Biochemist: A tryptophan, next in sequence to another, stands out in this site on the VRR-NUC domain-containing protein. How does our 65-residue minibinder meet it?

Target: MTSARALPLPTEHEEQATLVEWAEVAAAKLPELHLLFAIPNGAALASKNTGSGRRSRFSRQGAKLRAEGMKSGVPDLCLPVARGQYHGLFIEMKRTKGGMLSPEQKEWLHRLADQGYCAIRCNGWWEARTAILQYLTREVLIEGAPA

Starting binder: QIVIELPGVRIILLFTDIDGDILTLYLVVFYYDDDDDDDDDDDDDDRPYKRKMVRIDIPIADLLQ

Structural biologist: That is the target's Trp125, touched by Ile12 and Leu14 on the binder's second strand. The binder's strands lie against target helices and reach the target's N-terminal loop. Every structure and binding change here is a computational prediction, not an observation.

Biochemist: The first trial is F30I, on binder strand 3, where Phe30 rests against target Glu14. What happens?

Structural biologist: It ranks higher and becomes the incumbent, the design that later substitutions build on. Ile30 meets target Leu7, and binder Ile12 gains target Thr18. A leucine is plausibly a better partner than a glutamate for a hydrophobic side chain.

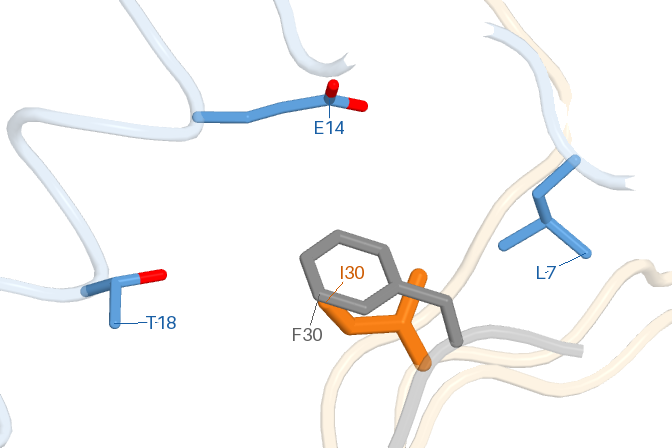
F30I with target Leu7, Glu14 and Thr18; the old side chain is gray, the new one orange and target residues blue. In every panel, a dashed line is a polar contact in that particular model; the text follows the consensus of the predictions, so the two can differ.

Biochemist: What about Y32F? The binder's loop residue Tyr32 leans on target Arg5.

Structural biologist: The ranking hardly moves, so the incumbent stays. Phe32 has no lasting target contact, suggesting that the Arg5 contact adds little.

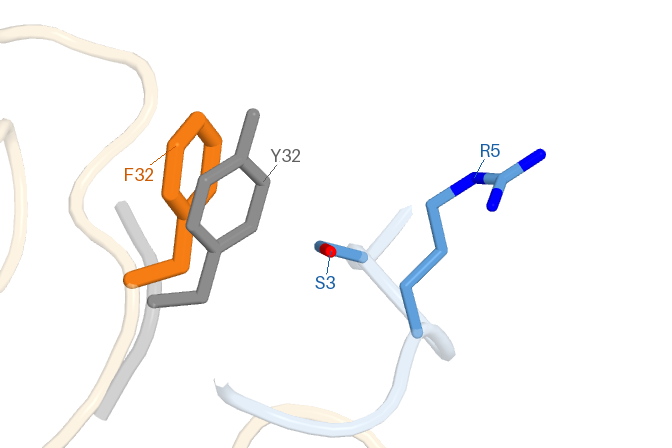
Y32F with target Ser3 and Arg5.

Biochemist: Binder Leu14 sits against target Glu21 and Trp22. How does L14Y fare?

Structural biologist: It is far less likely to bind, by the model. No reliable placement emerges, so I can only infer that tyrosine is too bulky or polar here.

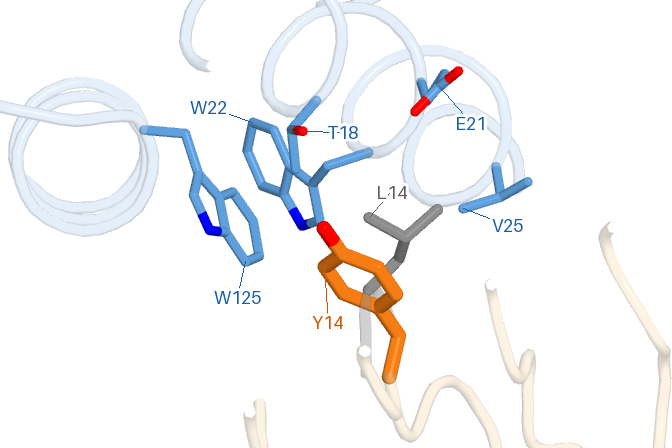
L14Y laid onto the earlier pose, with target Thr18, Glu21, Trp22, Val25 and Trp125.

Biochemist: On strand 4, binder Arg51 hydrogen-bonds to target Thr18 and forms a salt bridge with Glu21. And R51P?

Structural biologist: That ranks far lower. Pro51 holds neither partner, and the binder shifts. Proline also lacks the backbone NH used in strand pairing, so lost contacts and a disturbed sheet may both contribute.

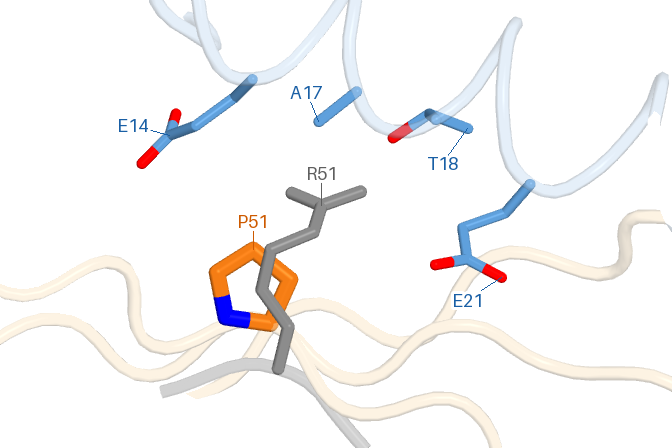
R51P with target Glu14, Ala17, Thr18 and Glu21.

Biochemist: Y26L replaces the strand 3 tyrosine lying against target Val25. What follows?

Structural biologist: A much weaker binder is expected. Leu26 still reaches Val25, but contacts elsewhere go, including binder Phe15 with target Trp22. The ring may help position its neighbors.

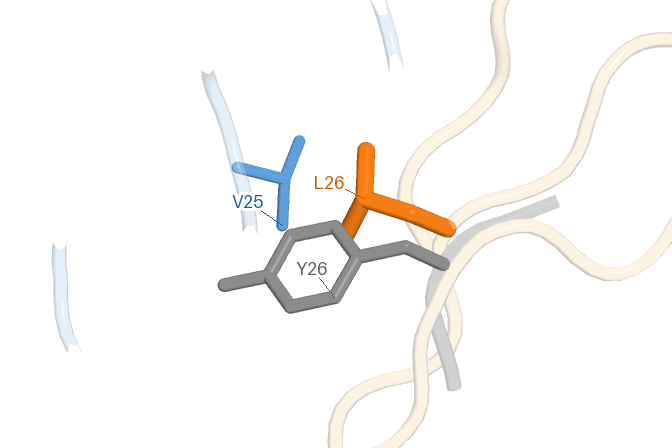
Y26L with target Val25.

Biochemist: Binder Asp17, on strand 2, makes a salt bridge with target Lys29. What does D17G do?

Structural biologist: The design ranks far lower, and the model cannot place it with confidence. Glycine removes the charge and loosens the backbone, and either could be responsible.

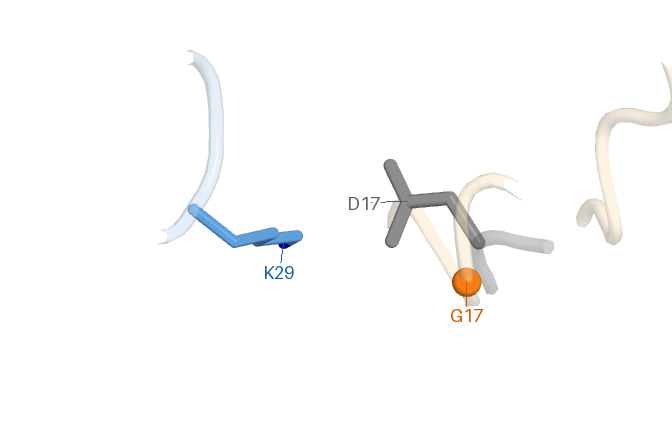
D17G laid onto the earlier pose, with target Lys29.

Biochemist: And E5D? Binder Glu5, on strand 1, has no consistent target partner.

Structural biologist: This one is more likely to bind, by the model, and joins F30I in the incumbent. Asp5 touches target Leu7, binder Val28 meets target Glu21, and binder Tyr32 gains target Leu7 and a hydrogen bond to Glu14. Some hydrogen bonds to the backbone of the target's N-terminal loop disappear. Since the charge is unchanged, the shorter side chain may let the interface settle differently.

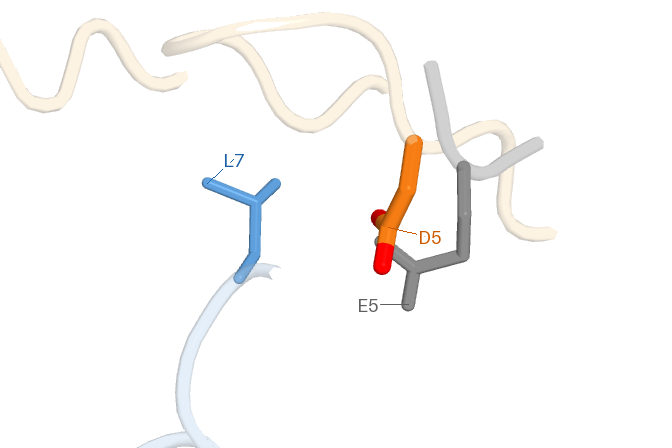
E5D with target Leu7.

Biochemist: With binder Val28 on strand 3 now touching target Glu21, how does V28K do?

Structural biologist: It ranks lower. Lys28 forms a salt bridge with Glu21 and a hydrogen bond to target Thr18, but the binder moves, and its Ile12 and Leu14 lose target Thr18 and Trp22, respectively. The new polar contacts apparently don't repay the disturbed packing.

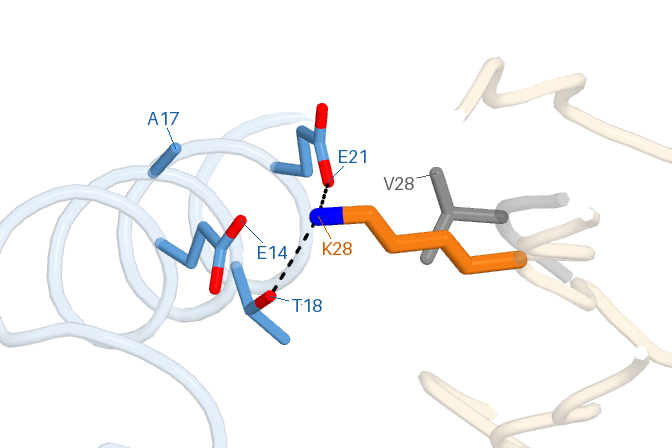
V28K with target Glu14, Ala17, Thr18 and Glu21.

Biochemist: Binder Met53, on strand 4, covers target Glu21 and Val25. What comes of M53R?

Structural biologist: Predicted binding is about the same, and methionine stays. Arg53 keeps Glu21 and exchanges Val25 for a salt bridge with target Glu24, seemingly an even trade.

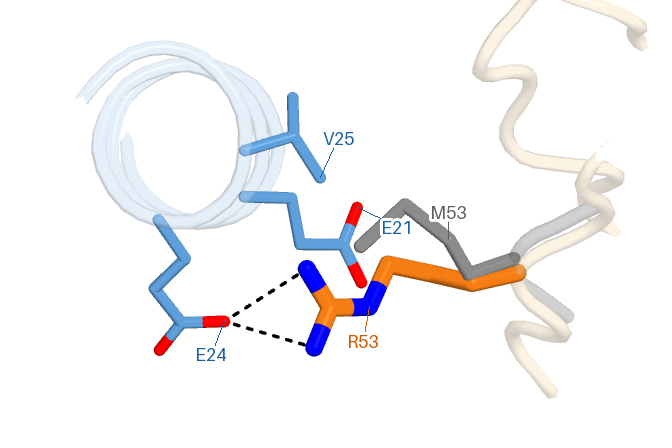
M53R with target Glu21, Glu24 and Val25.

Biochemist: F15E changes the strand 2 phenylalanine nestled among target Trp22, Val25, Ala26 and Lys29. The result?

Structural biologist: It ranks roughly level with the incumbent and isn't kept. Glu15 retains only Val25, which binder Met53 loses. The contacts don't explain why this costs so little.

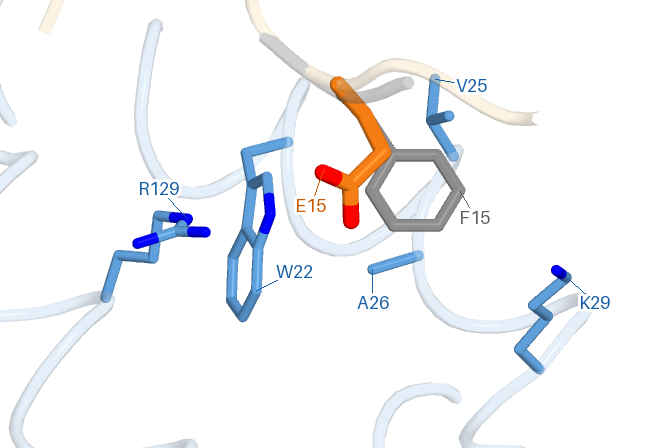
F15E with target Trp22, Val25, Ala26, Lys29 and Arg129.

Biochemist: At the binder's N terminus, Gln1 lies on target Trp126. What about Q1L?

Structural biologist: By the model, binding becomes far less likely. Leu1 touches both target Trp125 and Trp126, while binder Tyr32 and Tyr49 lose packing against target Glu14 and His13, respectively. Perhaps a gain at one end of the interface unsettles the other.

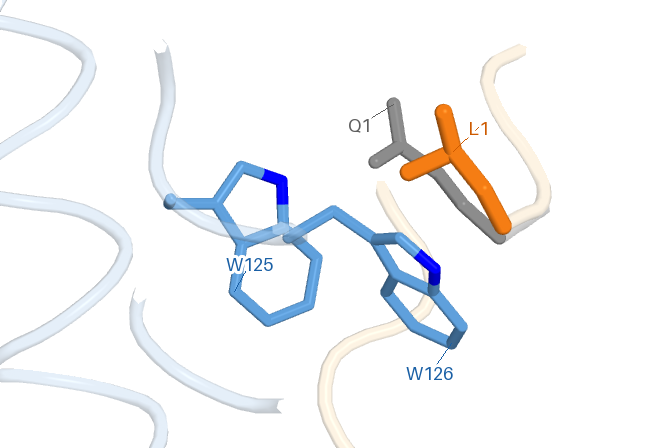
Q1L with target Trp125 and Trp126.

Biochemist: The binder's loop residue Tyr49 touches target His13 and Glu14, hydrogen-bonding to the histidine. How does Y49K compare?

Structural biologist: It is about as likely to bind, by the model, so the incumbent stands. Lys49 only grazes Glu14, and binder Tyr32 leaves Glu14 for target Pro8. These loop contacts look dispensable, which weakens my explanation for Q1L.

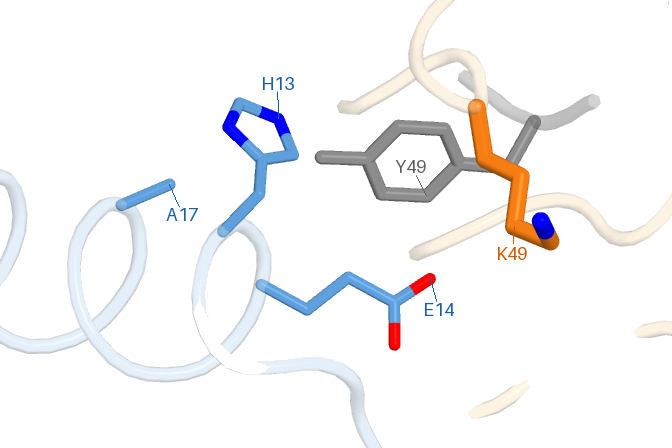
Y49K with target His13, Glu14 and Ala17.

Biochemist: Binder Leu6, on strand 1, just brushes target Leu7. What happens with L6P?

Structural biologist: It is expected to be a weaker binder. Pro6 makes no persistent target contact, but with so little contact to lose, I suspect that proline distorts the strand.

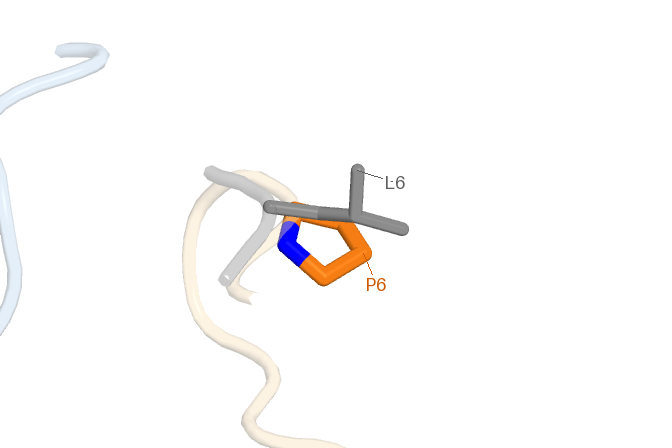
L6P, with no target residue close enough to be drawn.

Biochemist: V28T returns to the binder valine beside target Glu21. Where does it rank?

Structural biologist: About level, so valine remains. Thr28 hydrogen-bonds to Glu21, and binder Pro7 picks up target Ala4. Threonine has nearly valine's shape, which may be why it is tolerated where the long lysine is not.

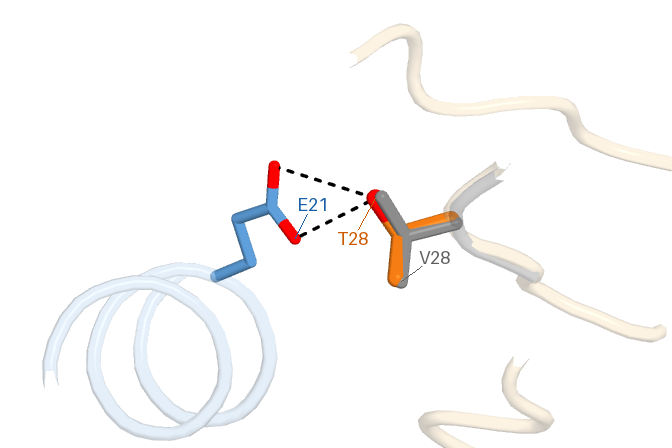
V28T with target Glu21.

Biochemist: On strand 2, binder Arg10 lies along target Leu7 and Pro10 and hydrogen-bonds to the backbone of Pro8. And R10I?

Structural biologist: The model expects a much weaker binder. Ile10 keeps only Leu7, while binder Asp5 and Val28 lose their target contacts. Arginine probably suits this loop because its long stem packs while its tip donates a hydrogen bond, which isoleucine's side chain cannot do.

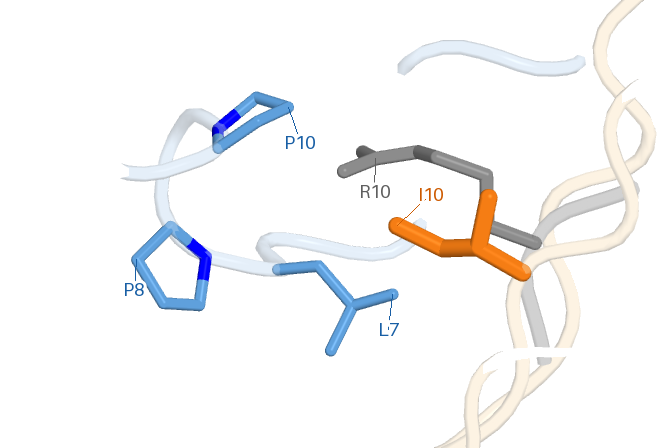
R10I with target Leu7, Pro8 and Pro10.

Biochemist: D17E lengthens the binder aspartate that pairs with target Lys29. What is the effect?

Structural biologist: The rank is essentially unchanged, and aspartate stays. Glu17 touches Lys29 without the salt bridge. That bridge therefore seems optional, and glycine's penalty may reflect flexibility or the loss of an acidic side chain altogether.

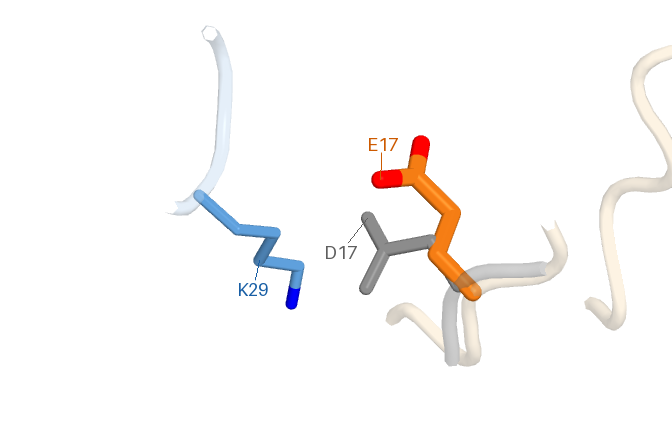
D17E with target Lys29.

Biochemist: How about Y26I, again at the binder tyrosine on target Val25?

Structural biologist: It ranks far below the incumbent, with no trustworthy pose. Isoleucine generally suits strands, so together with Y26L this suggests a need for tyrosine's ring, reach or hydroxyl.

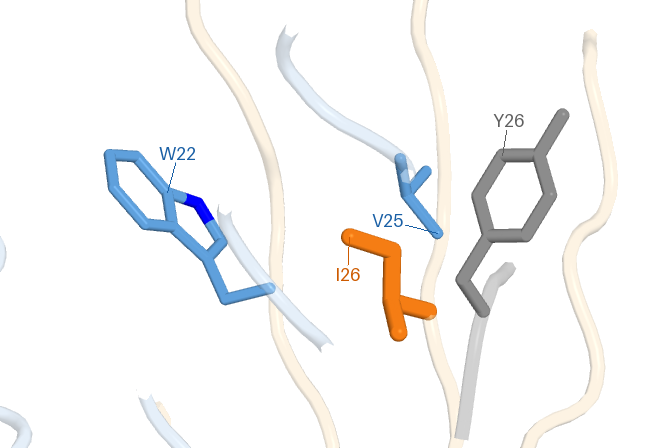
Y26I laid out with target Trp22 and Val25.

Biochemist: And L6Y, at the binder leucine that skims target Leu7?

Structural biologist: Expected binding changes little, and leucine is retained. Tyr6 likewise hardly reaches Leu7, and binder Tyr49 loses its packing against target Glu14. Tolerance of a large ring supports a backbone explanation for L6P.

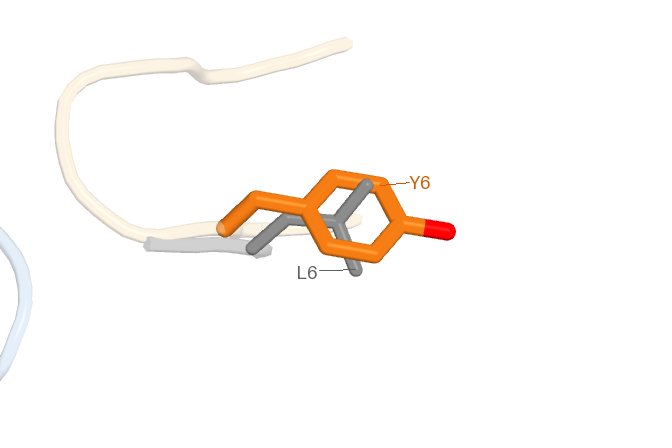
L6Y, with no target residue near enough to be shown.

Biochemist: Which design comes out best overall?

Structural biologist: The one carrying F30I and E5D. It ranks far higher than the start, and its interface is predicted with confidence.

Final binder: QIVIDLPGVRIILLFTDIDGDILTLYLVVIYYDDDDDDDDDDDDDDRPYKRKMVRIDIPIADLLQ

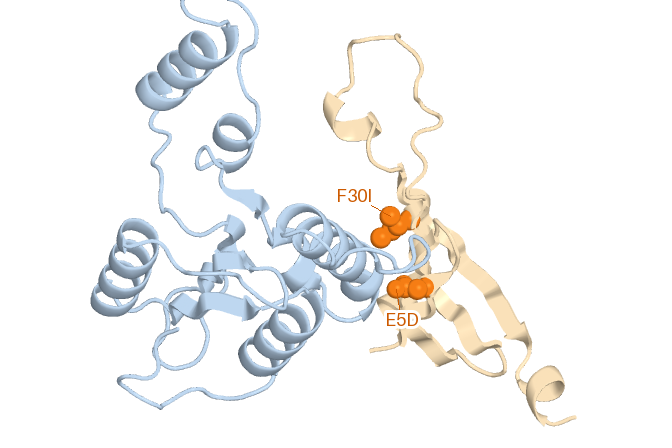
The final complex, with the target pale blue, the binder pale orange and the side chains changed by F30I and E5D as orange spheres.

Biochemist: So what does this target want from a binder?

Structural biologist: The predictions favor a sheet with closely fitted side chains against the target's helices. On the binder, that means leucine rather than tyrosine at 14, tyrosine rather than an aliphatic residue at 26, and a small branched residue at 28. They also favor binder Arg10 along the target's N-terminal loop, Gln1 beside target Trp126, and an acidic residue at 17 near target Lys29. Binder Arg51 is worth keeping for target Thr18 and Glu21, though proline is its only comparison.

Binder Asp5 and Ile30 are preferred, possibly for overall fit, since Ile30 has no steady target contact in the final complex. Binder positions 6, 15, 32, 49 and 53 each tolerate a substitution without gaining from it. The predictions argue against proline or glycine at the strand positions tried, and against adding a salt bridge or hydrophobic contact at the expense of the surrounding fit.